# A nanobody meets a helix-turn-helix protein

A glutamate near the end of the target sits where two nanobody loops meet, accepting a hydrogen bond from a tyrosine while a tryptophan and a lysine rest against it. The target is a DNA binding HTH domain-containing protein from the Pseudomonas syringae group. All structures and binding effects here are computed, not measured.

Target sequence: MPGRMPELQAAPDLGTHEMNAIITALKATHGNIRLAAKQLNVSRGGLYNKMNRFGLSADEFRSGPEC

Starting nanobody: QVQLVESGGGLVQAGGSLRLSCAASGRISLGYTLGWFRQAPGKEREIVGAIQWNNGNTYYADSVRGRVTISRDYAQNTVYLQMNSLKPEDTAVYYCAAAWLTLDMSRLTPSDVKYWGQGTQVTVSS

Structure prediction before any mutation:
Amino acid sequence: MPGRMPELQAAPDLGTHEMNAIITALKATHGNIRLAAKQLNVSRGGLYNKMNRFGLSADEFRSGPEC
Amino acid sequence: QVQLVESGGGLVQAGGSLRLSCAASGRISLGYTLGWFRQAPGKEREIVGAIQWNNGNTYYADSVRGRVTISRDYAQNTVYLQMNSLKPEDTAVYYCAAAWLTLDMSRLTPSDVKYWGQGTQVTVSS
């Protein structure tokens, strides 16, 4: 670690780690929920339910400029 | 789709304070980090600080730490930047920004930002 004092930024909690993992999978799959669920090793229905609780929409990962 | 609108900019004397507001229209996901960037004339846009929407954790750039506070208001879909002890070097256009949540907010750059506000001018006179 750099010798810098601890930041005012708190360490991520488990819920934030989970959300980061979901967002990362949705980015990588351009909002394809089936593929994102496969990458996360969870059911598609389970991922969809978590996305609803977090307010994540697959469209937000598909509607930008196409790469 | 999120639209961000800043307000509260203006002219202030050195040593003074300003509070900027950023109202979001549309749905703010718990997966967003909201924050503030600024751009002084002839300089690149730089982060001022950020707040994770889900848990309220904040990050402040070294150049402003101790002088600014970022807070959120869930009910009004609004993020605030309170700036104190303002210096002429703080003169810039201040932009509200939304980016997908990251584990380390100190690594946020303008290229990570998904939605930008229009900007509000802050001018600090001596």

Numbering runs sequentially along each chain rather than following an antibody scheme. At the start, the nanobody's CDR1 loop holds the backbone of target Phe54 and Gly55, CDR2 meets target Thr16 and Met19, and CDR3 stretches from target Gln9 to Glu60 and Phe61. Each variant is built on the working design, the best so far, and its replacements are kept only if it ranks higher.

## CDR1 and CDR2, around target Glu60 and Thr16

Engagement of the target by the Y32M/N54L variant is predicted to wane. Binder Tyr32 hydrogen-bonds to target Glu60, and binder Asn54 to target Thr16. Neither methionine nor leucine offers an equivalent polar group, but the variant has no reliable placement to show which loss matters. The starting design stays.

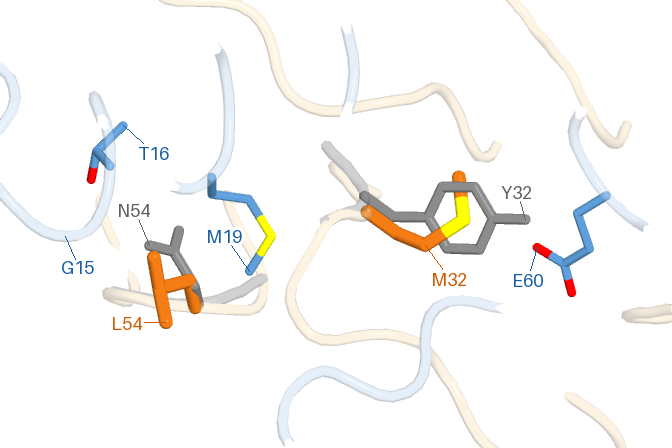
N54L and Y32M near target Thr16, Met19 and Glu60, with old side chains gray, new ones orange and target residues blue. In every panel, a dashed line is a polar contact in that particular model; the text counts only contacts that most of the models share.

Here L34M/Q52R/N54L/R107K raises predicted binding and becomes the working design. Binder Arg52 lies against target Thr16, which glutamine only grazed. Binder Leu54 gives up the hydrogen bond to that threonine but stays on target Met19, a good nonpolar partner, which gains contact with binder Leu101 and loses it with binder Leu30. Binder positions 34 and 107 make no steady contact. Better packing may explain the gain, though no replacement is isolated.

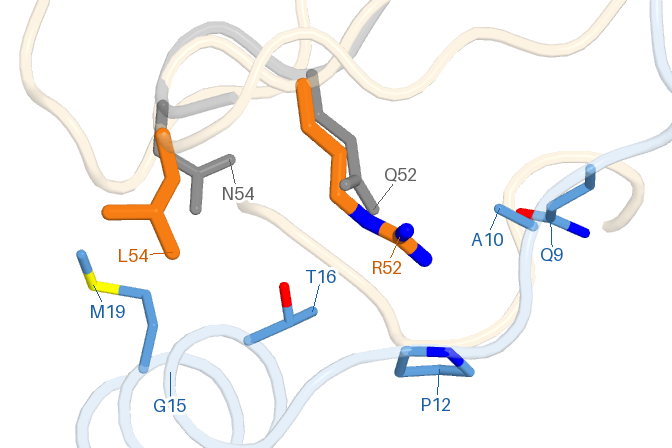
N54L and Q52R beside target Pro12, Thr16 and Met19.

Predicted affinity following Y32G/R52H/N57Y/S106T turns out far lower. Glycine removes the tyrosine that bonds to target Glu60, and histidine has less reach than the arginine lying on target Thr16. Binder positions 57 and 106 had little contact to lose. The new contacts are unknown, as the variant cannot be placed with confidence.

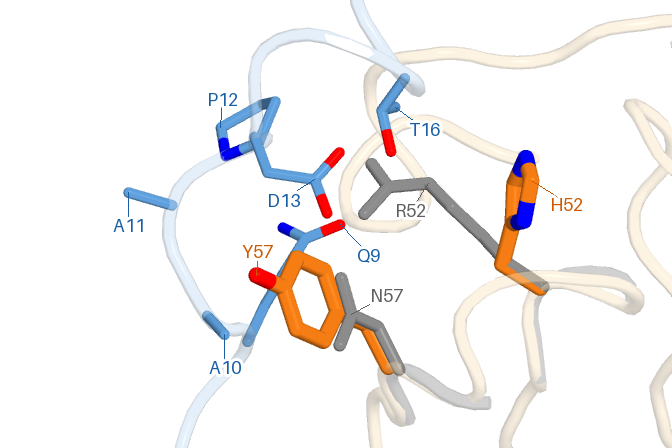
R52H and N57Y, laid onto the working design's pose, near target Gln9, Pro12 and Thr16.

The G31V/K114N variant is expected to leave the nanobody much less able to bind. Binder Gly31 skims target Met19, Ile23, Phe54 and Leu56, where a branched valine may not fit. Binder Lys114 reaches the backbone of target Glu60, perhaps too far for asparagine. No dependable structure emerges to separate these explanations.

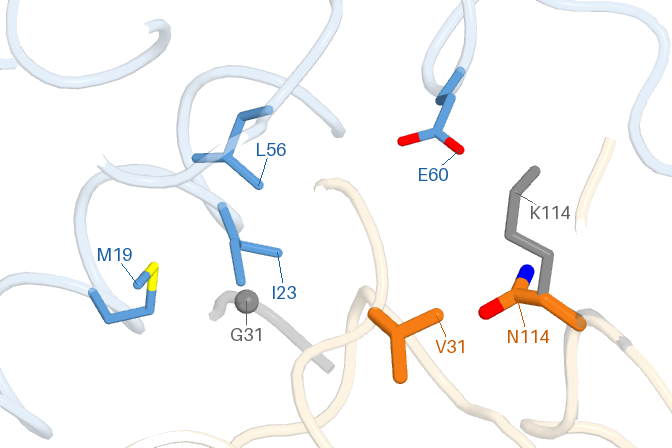
G31V and K114N, laid onto the working design's pose, with target Met19, Ile23, Leu56 and Glu60.

For S29T/L30I/N57L/L103F, the computed call on binding is strongly unfavorable, and the docking is uncertain. Binder Ser29 and Leu30 hydrogen-bond to the target backbone around Phe54, a geometry that branching near the main chain could disturb. Binder Leu103 nestles among target Pro12, Thr16, His17 and Asn20, where a rigid ring may be too bulky.

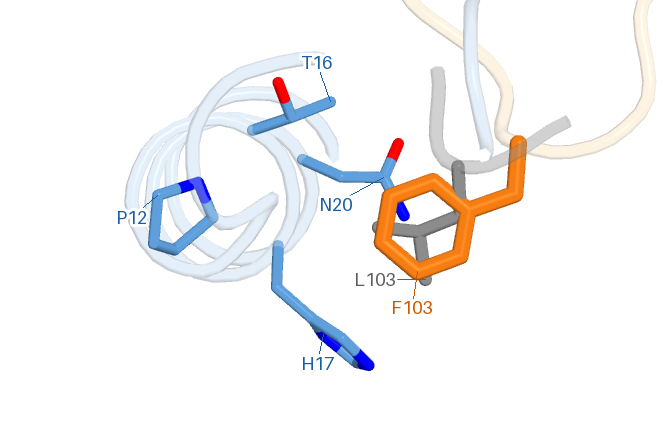
L103F among target Pro12, Thr16, His17 and Asn20.

Engagement by the Y32F/N57S variant is predicted to intensify, and both replacements join the working design. Without its hydroxyl, the ring at binder position 32 loses the hydrogen bond to target Glu60 and only brushes it. Binder position 57 has no steady contact before or after. The contacts do not explain the gain, but that hydrogen bond appears dispensable.

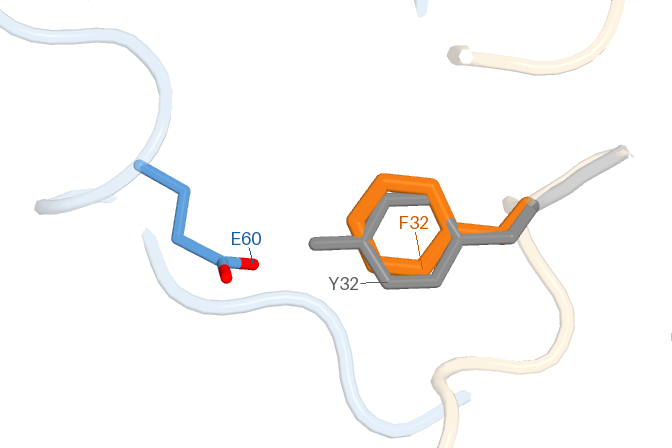
Y32F next to target Glu60.

## CDR3, across the target helices and Gln9

Here G31A/L54F/W100Y/L101W sharply lowers modelled binding, leaving no clear bound arrangement. Binder Trp100 spans target Ile23, Lys27, Leu56, Glu60 and Phe61, a largely nonpolar surface that tyrosine would cover less fully. The other replacements all add bulk around target Met19, so crowding is also plausible.

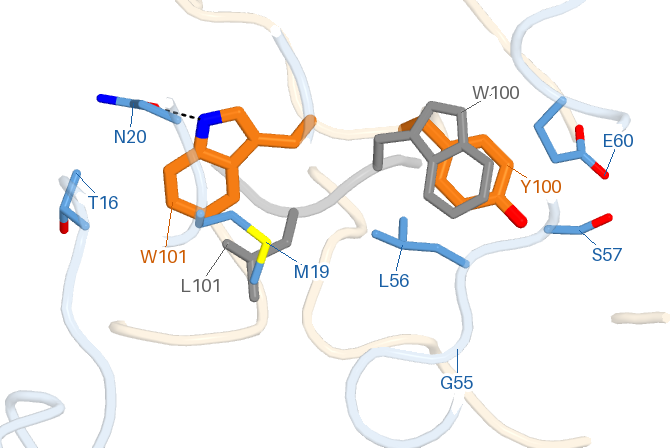
L101W and W100Y near target Thr16, Met19, Asn20, Leu56 and Glu60.

Computed affinity following Y59F/W100F/L103V/Y115K comes out much lower. Phenylalanine shrinks the ring lying on target Ile23 and Phe61, while valine shortens the reach toward target Thr16 and Asn20. The binder also loses Tyr115, a hydrogen-bond partner of target Glu60, whereas its Tyr59 only grazed target Gln9. Lost packing is a reasonable guess, although the variant's position is unresolved.

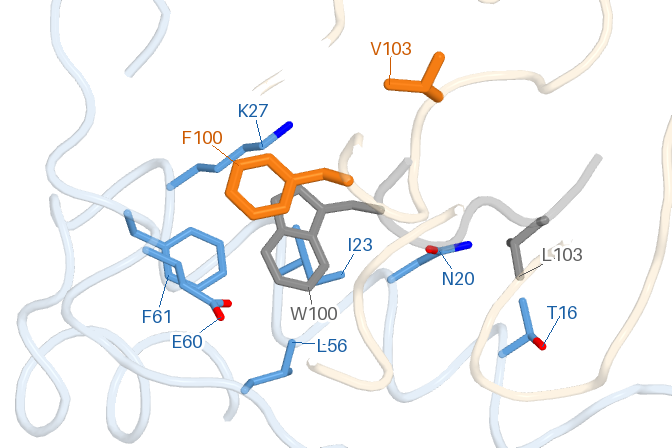
W100F and L103V with target Thr16, Asn20, Ile23 and Phe61.

The R52L/Y59F/D104S/M105L variant is predicted to be far less able to bind, and finds no convincing fit. In the working design, binder Asp104 hydrogen-bonds to target Gln9, which binder Met105 holds through both backbone and side chain. A shorter serine and a branched leucine may loosen that grip, and the arginine on target Thr16 disappears too.

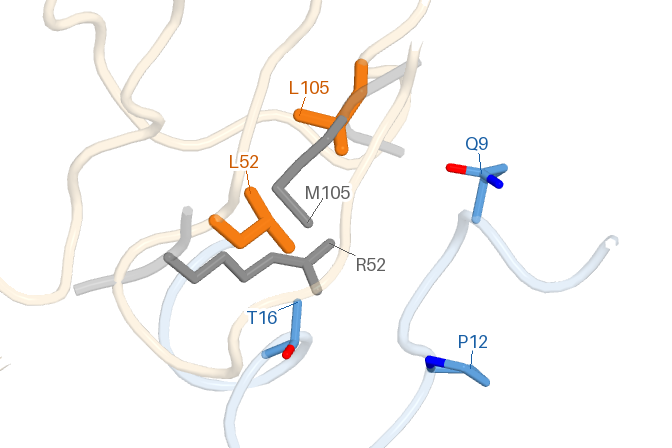
M105L and R52L near target Gln9, Pro12 and Thr16.

The predicted effect of L30E/R52G/L54M/L101P on binding is very unfavorable. Glutamate puts a charge where binder Leu30 meets target Phe54, and glycine strips away the side chain on target Thr16. Proline could bend CDR3 where binder Leu101 covers target Thr16, Met19 and Asn20. Methionine beside target Met19 looks milder, but there is no trustworthy complex to check.

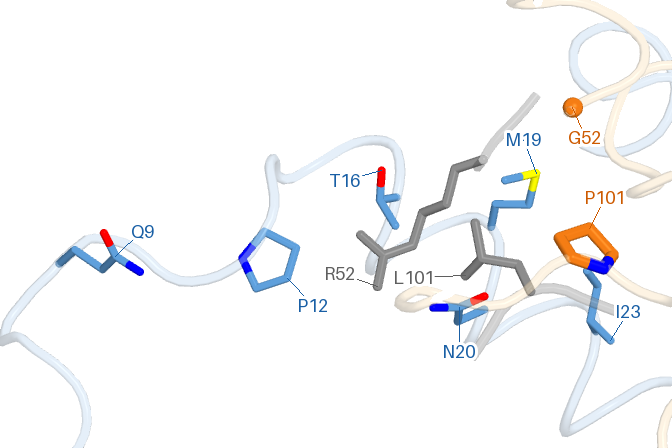
L101P and R52G beside target Thr16, Met19 and Asn20.

Modelled engagement by the S29A/L101F/L103F/K114F variant wanes steeply, and its orientation is uncertain. Both binder leucines lie along the helix bearing target Thr16 and Asn20, where shape may count for more than extra hydrophobic area. Alanine and phenylalanine also remove the polar groups of binder Ser29 and Lys114, residues that bond to the target backbone.

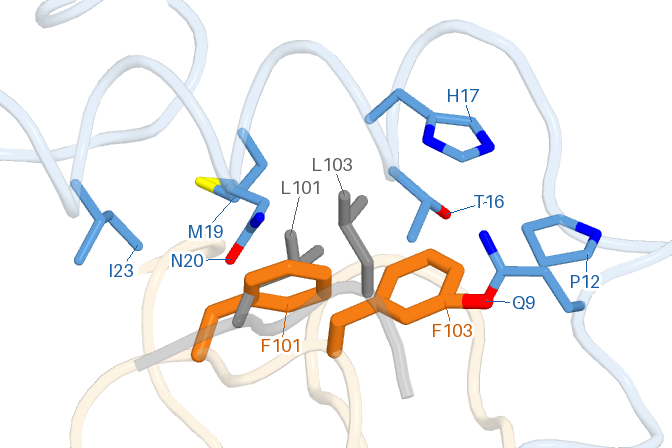
L103F and L101F along target Thr16, His17, Met19 and Asn20.

Here R52Q/W100Y greatly lowers predicted binding, with no settled placement. Glutamine at binder position 52 only grazed target Thr16 in the starting design, yet that design still docked. Suspicion therefore leans toward the smaller, more polar tyrosine over target Ile23, Leu56 and Phe61, though losing the arginine may contribute.

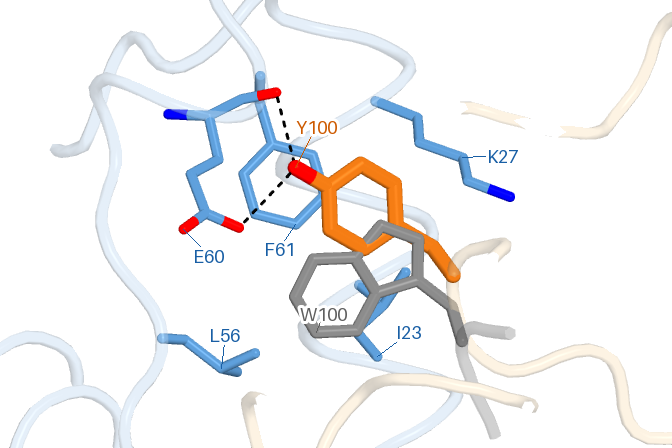
W100Y against target Ile23, Lys27, Leu56, Glu60 and Phe61.

Expected affinity following L30M/W100M/L103T/D104Q is far lower. Methionine is nonpolar but lacks the broad face of binder Trp100, and threonine offers less surface than leucine to target Pro12 and His17. The binder's partners for target Phe54 and Gln9 change as well, and the complex is too uncertain to apportion the loss.

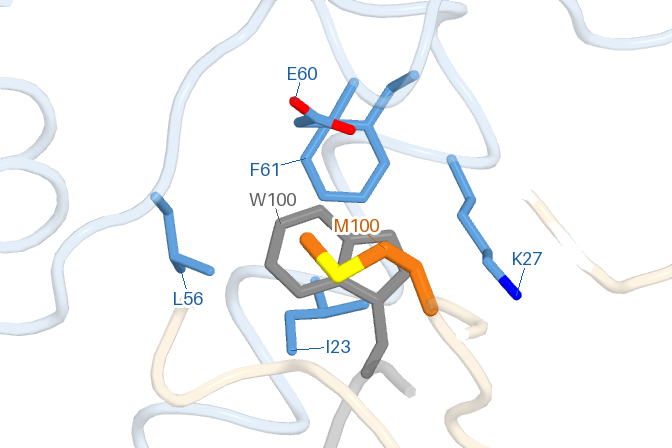
W100M beside target Ile23, Leu56 and Phe61.

## The flanks, at target Gly55 and Asp13

The S29Y/S106G variant is expected to leave the binder much less able to hold the target. Binder Ser29 bonds to the backbone of target Phe54 and Gly55, and tyrosine would carry its hydroxyl much farther out. Binder Ser106 hardly meets target Gln9, though glycine could make CDR3 floppier. Without a credible bound structure, both remain possibilities.

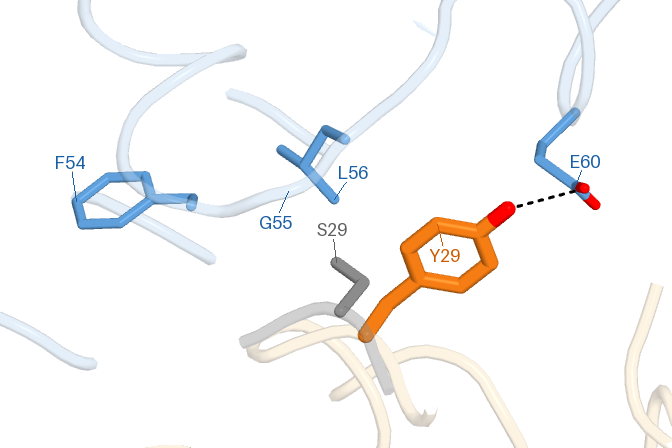
S29Y near target Phe54, Gly55 and Leu56.

For R27K/F32S/N55G/S106P, the computed verdict on binding is heavily unfavorable. In the working design, binder Asn55 bonds to target Asp13 and Thr16, and binder Arg27 to the backbone of target Asn52. Glycine deletes the amide, and lysine changes the donor geometry. Losing the ring at binder position 32 or adding proline could also reshape the loops, whose new contacts cannot be assigned.

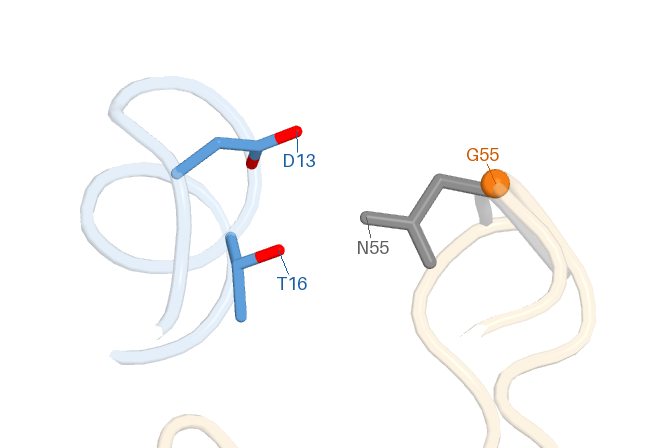
N55G, laid onto the working design's pose, beside target Asp13 and Thr16.

## The nonpolar surface around target Met19, Ile23 and Phe54

Engagement by the F32Y/L101P variant is predicted to fall sharply, and no firm docking emerges. Tyrosine restores a residue that bonded to target Glu60 in earlier working designs, so proline seems the likelier cause. It removes the leucine lying on target Thr16, Met19 and Asn20, and constrains the backbone next to binder Trp100.

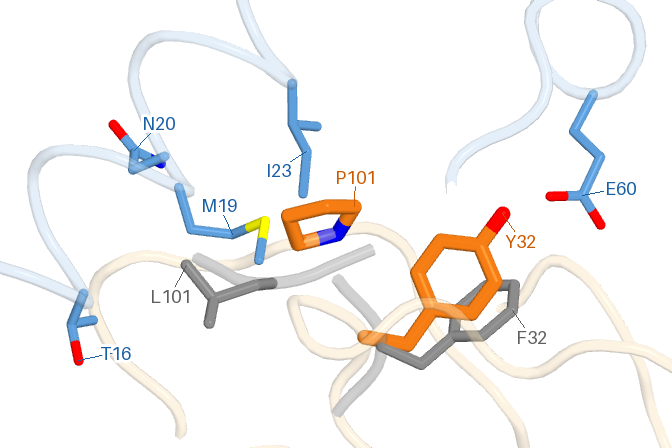
L101P and F32Y, laid onto the working design's pose, with target Thr16, Met19, Asn20 and Glu60.

Here S29W/W100Y lowers computed binding by a wide margin. A large ring replaces the small serine beside target Gly55, while the ring over target Ile23 and Phe61 shrinks. The binding geometry is unclear, and either change could be responsible.

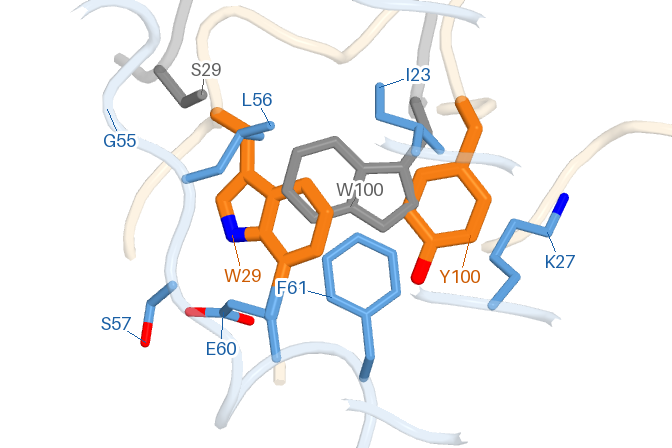
W100Y and S29W near target Ile23, Gly55, Leu56 and Phe61.

Predicted affinity following L30V/S106V turns out much lower, with no reliable fit. Binder Leu30 rests on target Phe54 and pairs with its backbone. Valine could in principle keep that bond, but it is shorter and branches earlier. Binder Ser106 only brushes target Gln9, so any harm there may come through loop shape.

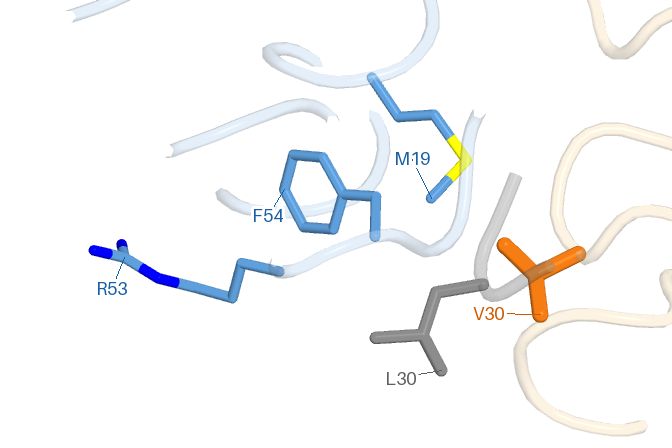
L30V beside target Met19, Arg53 and Phe54.

The L101W/M105L variant is modelled as far less able to bind. Tryptophan may overfill the leucine's place on target Thr16, Met19 and Asn20, and leucine may follow target Gln9 less closely than flexible methionine does. Both ideas rest on the old contacts, since the new ones are undetermined.

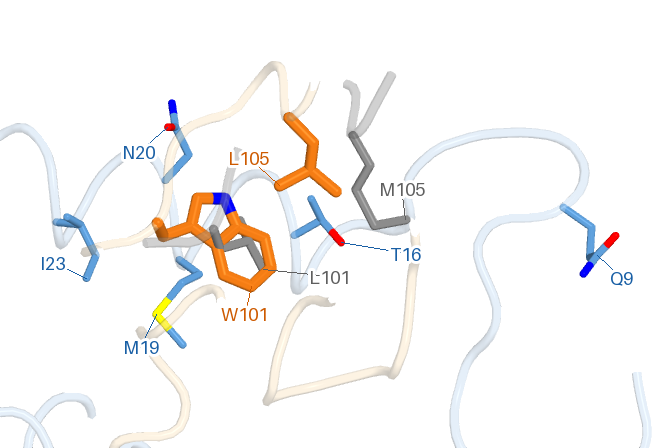
L101W and M105L with target Gln9, Thr16, Met19 and Asn20.

## The whole interface

The best design carries Y32F/L34M/Q52R/N54L/N57S/R107K. It ranks far above the start in predicted binding, and its modelled interface is moderately confident.

Final nanobody: QVQLVESGGGLVQAGGSLRLSCAASGRISLGFTMGWFRQAPGKEREIVGAIRWLNGSTYYADSVRGRVTISRDYAQNTVYLQMNSLKPEDTAVYYCAAAWLTLDMSKLTPSDVKYWGQGTQVTVSS

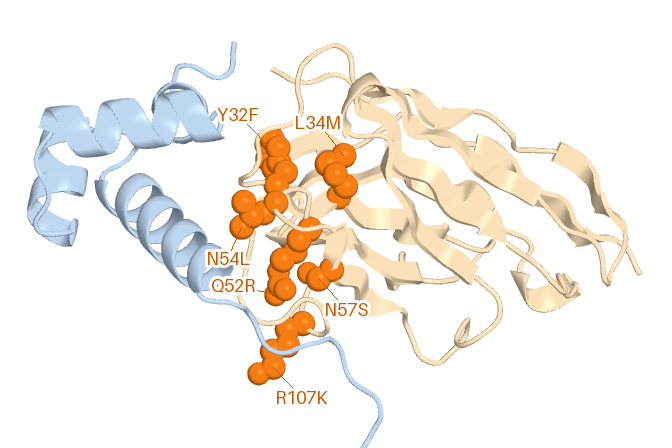
The final complex, with the target pale blue, the binder pale orange and side chains that differ from the start as orange spheres.

The predictions favor keeping the center of CDR3: a broad Trp100 over target Ile23, Leu56 and Phe61, and leucines at binder positions 101 and 103 along the helix bearing target Thr16 and Asn20. Binder Asp104 and Met105 hold target Gln9 at one end, while binder Lys114 and Tyr115 bond to target Glu60 at the other.

In CDR1, they favor a small Ser29 and a nonpolar Leu30 against target Phe54 and Gly55, followed by binder Gly31 and an aromatic ring at 32, whose hydroxyl seems unnecessary. In CDR2, the favored combination is Arg52 on target Thr16, binder Leu54 on target Met19, and binder Asn55 bonding to target Asp13 and Thr16.

They disfavor shrinking binder Trp100, putting rings or proline at binder position 101, resizing binder Leu103, and adding bulk at binder positions 29 or 31. Because every variant combines replacements, these are patterns rather than isolated effects. Together they suggest preserving the shape of the central contacts and seeking gains around them.